# Shaping a nanobody interface against a gamma-glutamylcyclotransferase family protein

The starting design is a 113-residue nanobody that sits against a mostly helical surface of its target, a gamma-glutamylcyclotransferase family protein from Rhodobacterales. Every structure and outcome described here is a computed prediction, unconfirmed by experiment.

Target sequence: MTIKYFAYGSNMLEGRLRQRCPSARVLAVSQLKGWALSMHKRSKDGSGKATIAPSSEPSTSVFGVLYEIDSDDLDPLDRAEGHGRGYNRVSIKVAMASSGETVTAITYLAEEGAIDSSLYPYNWYVKLIVAGAKEHALPHGYIEQLSCIHAKADPVLARPSRRQALALLKEWENR

Starting nanobody: QVQLVESGGGLVQPGRSLRLSCAASGYNIEIASSAWYRQAPGKQRELVASITFLDSIKYADSVKGRFTISRDNGKNTVYLQMNSLKPEDTAVYYCNVDKKTYWGQGTQVTVSS

Here is the predicted structure of the unmutated complex.
Amino acid sequence: MTIKYFAYGSNMLEGRLRQRCPSARVLAVSQLKGWALSMHKRSKDGSGKATIAPSSEPSTSVFGVLYEIDSDDLDPLDRAEGHGRGYNRVSIKVAMASSGETVTAITYLAEEGAIDSSLYPYNWYVKLIVAGAKEHALPHGYIEQLSCIHAKADPVLARPSRRQALALLKEWENR
Amino acid sequence: QVQLVESGGGLVQPGRSLRLSCAASGYNIEIASSAWYRQAPGKQRELVASITFLDSIKYADSVKGRFTISRDNGKNTVYLQMNSLKPEDTAVYYCNVDKKTYWGQGTQVTVSS
């Protein structure tokens, strides 16, 4: 049994997702029309992480990667996405870029109480998002927007998540 | 709109130095690879130096030990320090960002005795 999963953040980088969900397979680039990306989900590491929400501007879109995942990987996916730690799993309808077909997928949204607009993401986190967007050839204008996200240096250089991110980015760069 | 503006070119005598700058706007160079290319009259554009967003650096054999590429993320600017210049270094130098995606207009470097 399989589950469709829409990734709009660091899990757009296939190597990152497969470390936690080995069954993940890319189906398509997909779009949420009328939604906006922000970096205001509070992380316990002091940074902001990605979330999405409906936008008042109907021309605004979030692009991402639609994956198919075996149901046995749902628990690892929940852990990787911080379900119960400020994110909720929800169902949404996304439009596949290649066909325009609308499909129902799960994704993860920040809980209202986990939003803090004063936070910035760490630069290694934004690099993961941009790398995933480039890997799947998301629209050039969208990649340019992602590249301009204001990020800050991680003050903890030995942070395991930072080290893991940099290793993944090095592998991606060498392809 | 992504823009790359090169500066620092000019006419110099052999053995002297120049520092080229490439100021980027509309794109954050911290998350992309940057490079300098050059093109001499009648020749193809060639890679001179590159720096990845993870700070891996490569140089063309003809410039190793003489040229240094660097990046200032706070100024969104890429540099090329060119020491011990030779007449063979005469070319238009182009800034490149994101693996040949974005290009500057070029700056002329002329090395003549």

Numbering runs sequentially along each chain and follows no antibody scheme. In CDR1, Tyr27 hydrogen-bonds to target Lys134 and rests on target Glu144 and Ser147. The binder's Asn28 bonds to the backbone of that serine, its Glu30 bonds to target Asn123, and its Ile31 lies against target Lys127, Val130 and Ser147.

In CDR2, Thr52 hydrogen-bonds to target Glu173, Phe53 covers target Lys127, Leu169, Trp172 and Glu173, and Leu54 leans on target Leu169 and Lys170. From CDR3, Asp98 forms a salt bridge with target Lys134, and Tyr102 bonds to target Glu144, which framework Val2 also touches.

Each step alters the current lead, meaning the best design so far.

## The three loops and their contacts

Step 1, S33T+F53H+L54G, is predicted to be deleterious. The variant has no reliable pose, so only the old contacts can guide us. His53 puts a more polar ring where the binder's Phe53 meets target Leu169 and Trp172, and Gly54 removes the side chain that lies on target Leu169 and Lys170. Lost nonpolar contact is a plausible cause, although Thr33, at a position that only grazes target Glu173, may contribute.

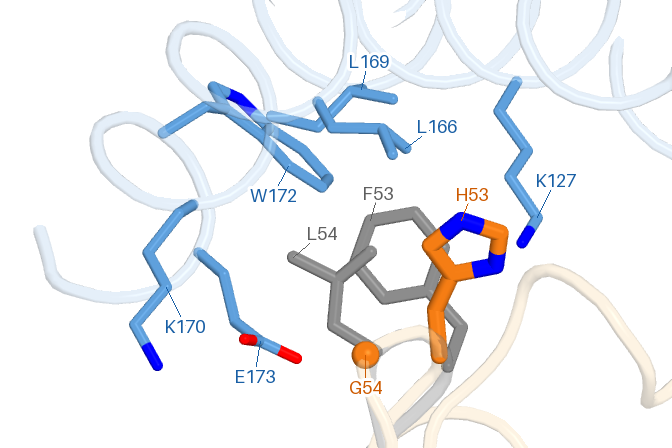
F53H and L54G laid onto the earlier pose near target Lys127, Leu169, Trp172 and Glu173, with old side chains gray, new ones orange and target residues blue. Each close-up shows one of several predicted models, with close polar atoms joined by dashes; the description keeps to bonds found in a majority of the models.

With Y27H+F53G+L54Y in step 2, the modelled interface deteriorates. Gly53 strips the binder of its ring over target Leu169 and Trp172, Tyr54 brings a bulkier group to the leucine's site, and His27 is shorter than the tyrosine that reaches target Lys134. No dependable pose emerges, and the blame cannot be divided among the changes.

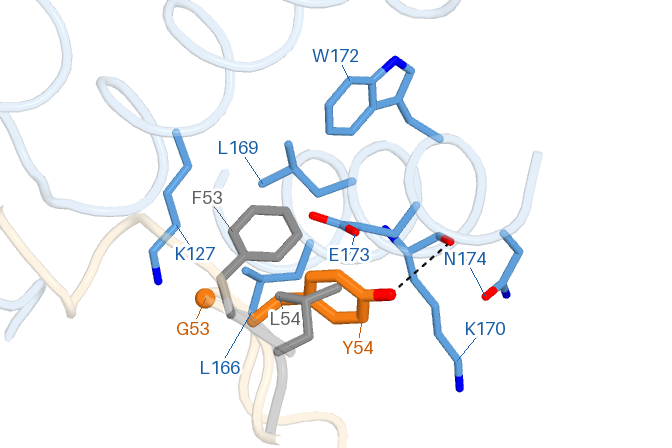
L54Y and F53G near target Lys127, Leu169, Lys170 and Trp172.

Step 3 tries G26M+N28Q+D98G, and the predicted effect is deleterious. Gly98 cannot make the salt bridge to target Lys134. In CDR1, Gln28 lengthens the amide side chain that bonds to the backbone of target Ser147, and Met26 adds bulk where glycine just brushes target Cys148. Any of these might explain why the placement becomes uncertain.

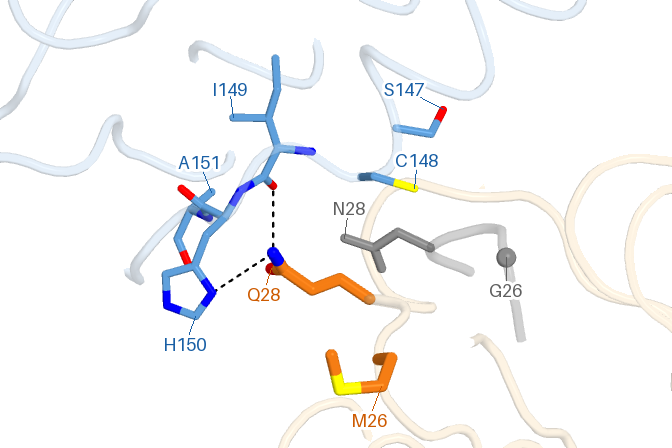
N28Q and G26M beside target Ser147, Cys148 and Ile149.

The modelled interface also deteriorates in step 4, Y27W+L54W+D98H. The binder's new tryptophans need more room, one by target Glu144 and Ser147 and the other by target Leu169 and Lys170. His98 withdraws the negative charge facing target Lys134. Crowding and the missing ion pair are both candidates, but there is no trustworthy pose to check them against.

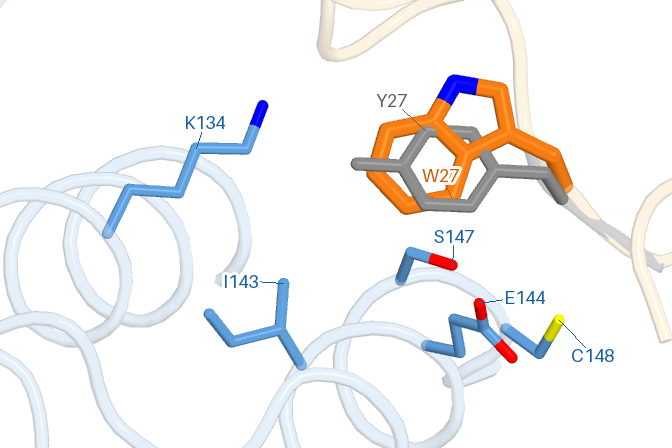
Y27W laid onto the earlier pose, with target Lys134, Glu144 and Ser147.

Step 5, N28H+L54K+D98Q, is predicted to be deleterious, and the binder again finds no settled position. Its Lys54 would bring a positive charge near target Lys170, and its Gln98 offers target Lys134 no countercharge. His28 replaces a small amide with a ring beside target Ser147. The starting design remains the current lead.

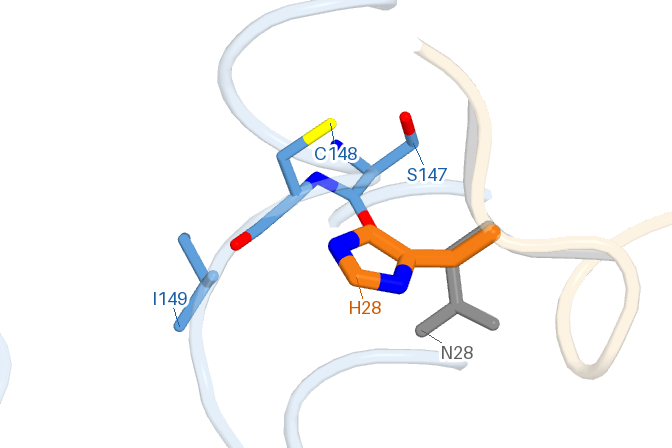
N28H laid onto the earlier pose, beside target Ser147, Cys148 and Ile149.

## Around target Glu173 and Ser147

In step 6, the single change F53I is predicted to be beneficial. The phenylalanine lay across target Lys127, Leu169, Trp172 and Glu173. Ile53 keeps side-chain contact with the glutamate, and its backbone now hydrogen-bonds to target Lys127 and Glu173. The binder's Asn28 also settles closer against target Ser147.

A more compact hydrophobic residue probably lets the loop's backbone approach these polar partners. The variant becomes the current lead.

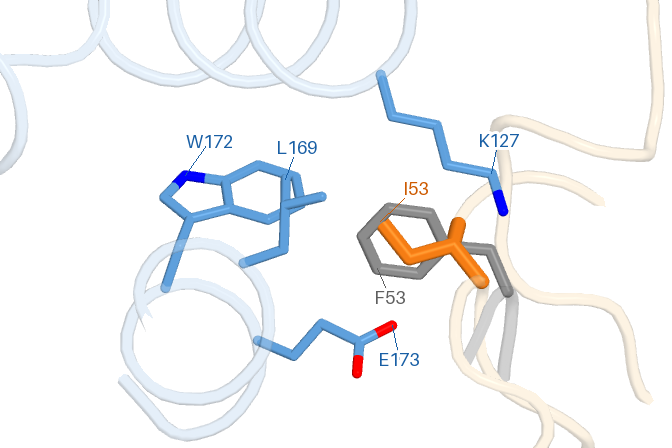
F53I among target Lys127, Leu169, Trp172 and Glu173.

Step 7 introduces S33D+T52S+D55G, and the modelled interface deteriorates sharply. Of the binder residues replaced, only Thr52 has a steady contact, against target Glu173, so lost contacts explain little. Asp33 may be repelled by that glutamate, and Gly55 may loosen CDR2. Both ideas are tentative, since the variant lacks a reliable pose.

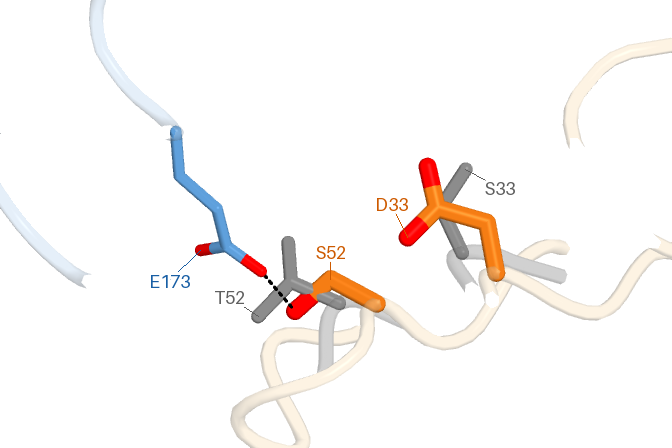
T52S and S33D near target Glu173.

G26L+N28G+T52R, in step 8, is predicted to be strongly deleterious. Gly28 deletes the binder side chain that bonds to and rests on target Ser147, while Leu26 adds bulk near target Cys148. Arg52 could in principle pair with target Glu173, but it is much longer than threonine, and no convincing complex appears.

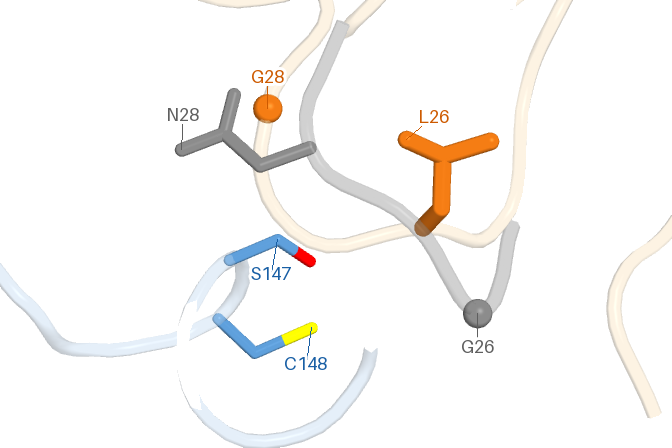
N28G and G26L laid onto the earlier pose, next to target Ser147 and Cys148.

In step 9, A32L+T52S+S56N, the modelled interface improves greatly. The binder's Ala32 only skimmed target Lys134, whereas Leu32 lies against target Ser147. Ser52 has less contact with target Glu173 than the threonine had, and position 56 has no steady partner before or after.

CDR1 also rearranges. Asn28 trades its earlier hydrogen bonds for a backbone-to-backbone bond with target Ser147 and a side-chain bond to the backbone of target Ile149. The binder's Ile31 reaches target Asn123, while its Tyr27 lets go of target Lys134. Leu32 may help seat the loop, but this step does not isolate it. All three changes are carried forward.

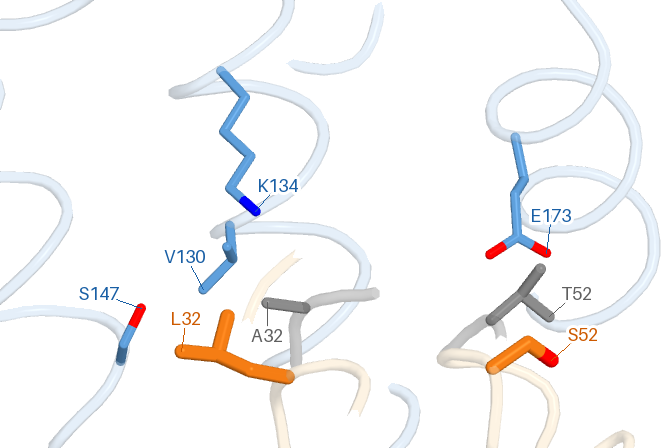
A32L and T52S, with target Val130, Lys134, Ser147 and Glu173.

Step 10 tests S33D alone, and the prediction is strongly deleterious. The binder's Ser33 has no steady contact, but Asp33 puts a negative charge close to target Glu173. The binder's Ile53 loses its hold on target Leu169 and Trp172, and its Lys99 leaves the glutamate, which its Leu54 now touches.

Repulsion probably displaces CDR2, and may have contributed in step 7 too. A position with no contact of its own can still be sensitive to charge.

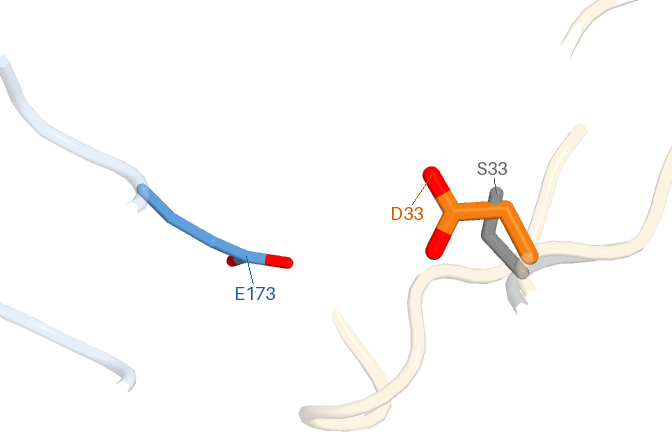
S33D beside target Glu173.

## The Glu144 helix and the Leu169 patch

Step 11, Y27H+K100N+Y102I, is predicted to be beneficial. In the current lead, the binder's Tyr27 only grazes target Ser147 and Cys148, whereas His27 lies against target Glu144 and Ser147. The binder's Ile31 gains contact with target Lys127. In CDR3, Ile102 gives up the tyrosine's hydrogen bond to target Glu144, Lys99 leaves target Glu173, and position 100 remains without a steady partner.

The smaller ring may suit the rearranged CDR1, though the credit belongs to the set. Y27H was also part of step 2, so a poor combination need not condemn each member. This variant is now the current lead.

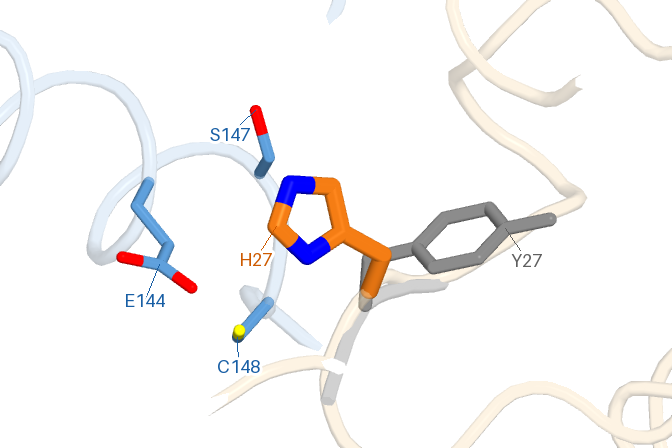
Y27H beside target Glu144, Ser147 and Cys148.

The modelled interface deteriorates with G26A+L32I+I53V in step 12. The binder's Val53 keeps the backbone bond to target Lys127 and rests on it, but no longer covers target Leu169, Trp172 and Glu173 as Ile53 does in the current lead. Ile32 makes only slight contact with target Ser147, and Ala26, like glycine, just brushes target Cys148.

The binder's His27 also loses target Ser147, and its Val2 loses target Glu144. Even conservative changes of length and branching seem able to loosen the fit.

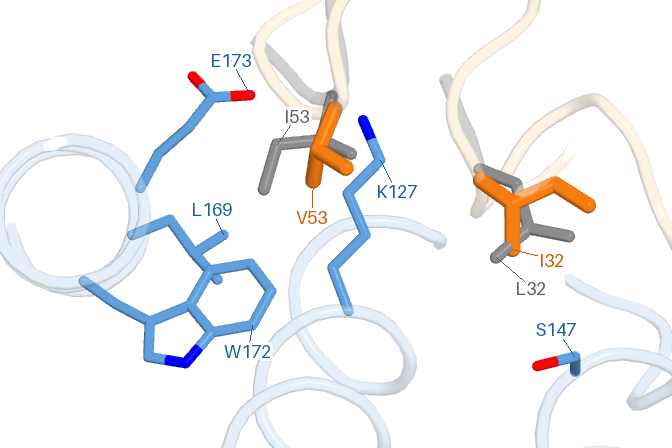
I53V and L32I, with target Lys127, Ser147, Leu169, Trp172 and Glu173.

Step 13, S52T+I53Y+D98Y, is predicted to be highly deleterious. Tyr53 returns a large ring to the binder's site by target Leu169 and Trp172, and Tyr98 removes the charge paired with target Lys134. Thr52 restores a residue that earlier leads accommodated, making it a less likely cause. With no credible pose, the effects cannot be separated.

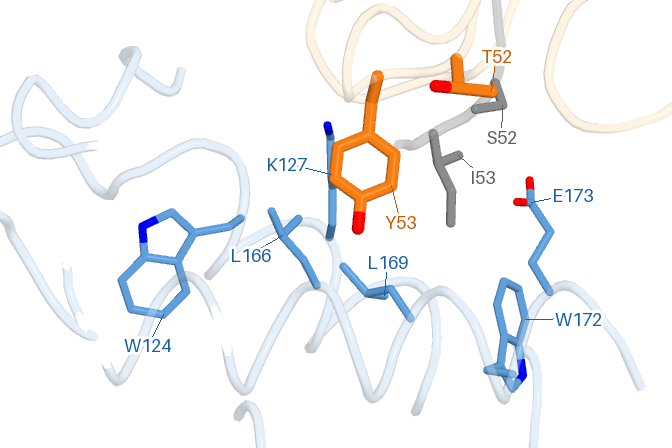
I53Y and S52T laid onto the earlier pose, near target Lys127, Leu169, Trp172 and Glu173.

## CDR1 and its neighbours at target Ser147 to Ile149

In step 14, N28D alone makes the modelled interface deteriorate severely, leaving no reliable pose. In the current lead, Asn28 pairs backbones with target Ser147, rests on target Cys148 and bonds to the backbone of target Ile149. Aspartate has almost the same shape, but it is charged and its side chain cannot donate a hydrogen bond. The site probably needs a neutral donor, and the poor results with glutamine and histidine, though confounded, suggest that geometry matters too.

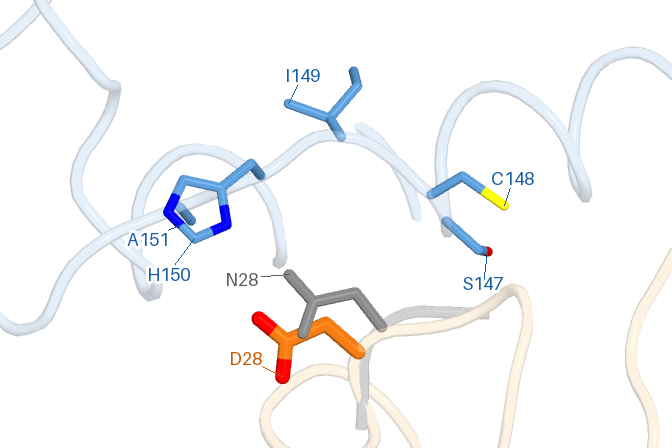
N28D near target Ser147, Cys148 and Ile149.

H27Y+I53N+I102Y, in step 15, is predicted to be strongly deleterious. The tyrosines undo part of step 11, including the binder's His27 against target Glu144 and Ser147. Asn53 puts a polar amide where isoleucine meets target Leu169 and Trp172. That mismatch is a reasonable suspect, but the pose is too uncertain to confirm it.

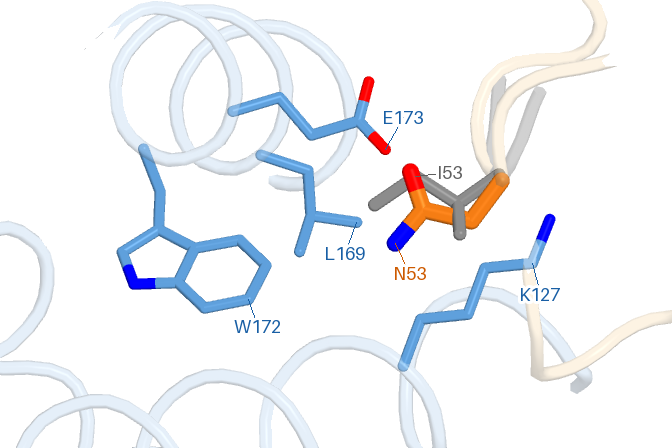
I53N among target Lys127, Leu169, Trp172 and Glu173.

Step 16 makes only G26L, and the modelled interface deteriorates markedly. The binder's Gly26 barely meets target Cys148, and Leu26 adds just a glancing contact with target Ser147. Meanwhile the binder's His27 loses that serine, its Leu54 leaves target Leu166, and its Asp55 loses a salt bridge that the current lead makes with target Lys127.

Glycine allows backbone shapes that other residues resist, so replacing it may reshape CDR1 and shift the whole binder. This would fit the results with methionine and alanine here as well.

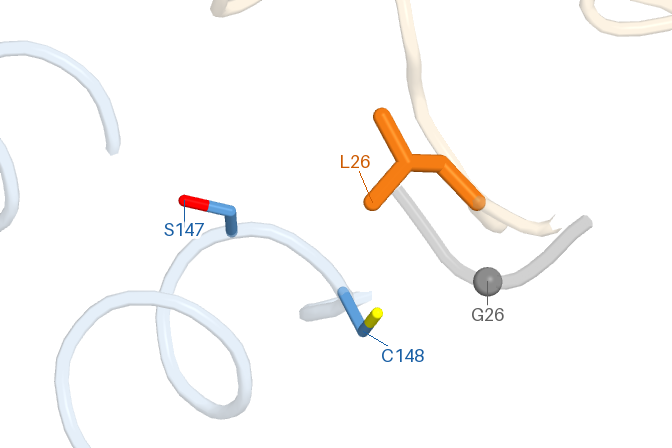
G26L next to target Ser147 and Cys148.

Step 17, H27Y+L32A+N100K, has a large deleterious predicted effect, with no stable placement. Each change restores a starting residue. The binder loses both His27 and Leu32, which lie against target Ser147, whereas Asn100 has no steady contact to lose. This supports a role for the CDR1 pair without ranking its members.

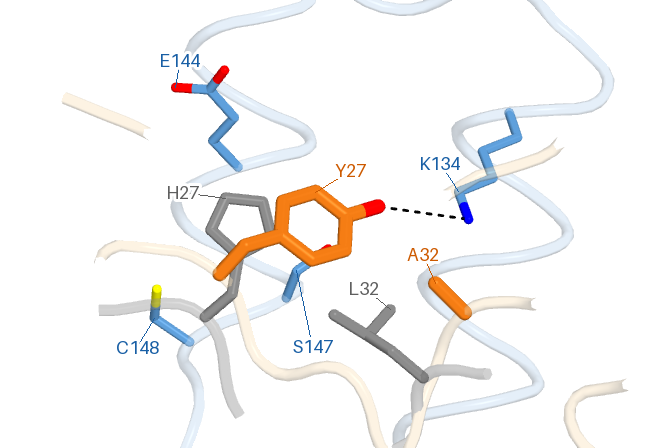
H27Y and L32A, with target Lys134, Glu144, Ser147 and Cys148.

## The whole interface

The best design is the one from step 11, carrying Y27H+A32L+T52S+F53I+S56N+K100N+Y102I. Its modelled interface is far better than the starting one, and its pose is predicted with confidence.

Final nanobody: QVQLVESGGGLVQPGRSLRLSCAASGHNIEILSSAWYRQAPGKQRELVASISILDNIKYADSVKGRFTISRDNGKNTVYLQMNSLKPEDTAVYYCNVDKNTIWGQGTQVTVSS

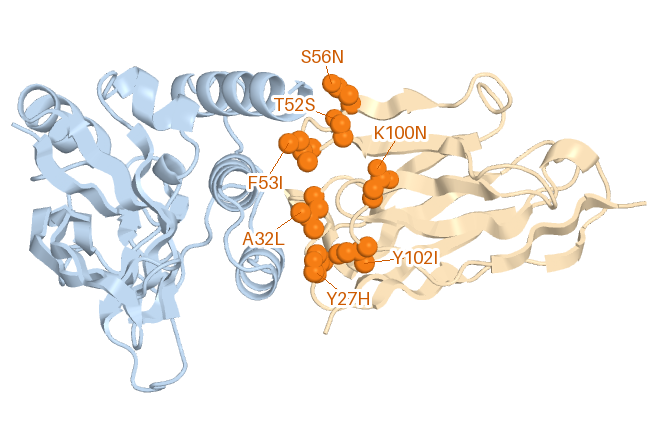
The final complex, with the target pale blue, the binder pale orange and side chains that differ from the start as orange spheres.

The predictions favor a CDR1 fitted closely to the target stretch from Glu144 to Ile149, with glycine at binder position 26 and the neutral amide of Asn28 facing the target backbone. A compact ring at 27 and leucine at 32 lie against target Ser147, although each arrived alongside other changes. The binder's Glu30 bonds to target Asn123 and the backbone of Ala153, and its Ile31 rests on target Asn123, Val126, Lys127 and Ser147. Neither was varied.

In CDR2, the predictions favor medium-sized aliphatic side chains: isoleucine at 53 against target Leu169, Trp172 and Glu173, and leucine at 54 against target Leu166, Leu169 and Lys170. The binder's Asp55 and Asp98 pair with target Lys127 and Lys134, respectively. Every variant replacing Leu54, Asp55 or Asp98 fares worse, but none tests these positions alone.

The clearest things to avoid, according to the predictions, are a negative charge at binder position 28 or 33 and bulk at 26. Aromatic, polar or shorter replacements for Ile53 also look unfavorable, mostly on evidence from combined changes.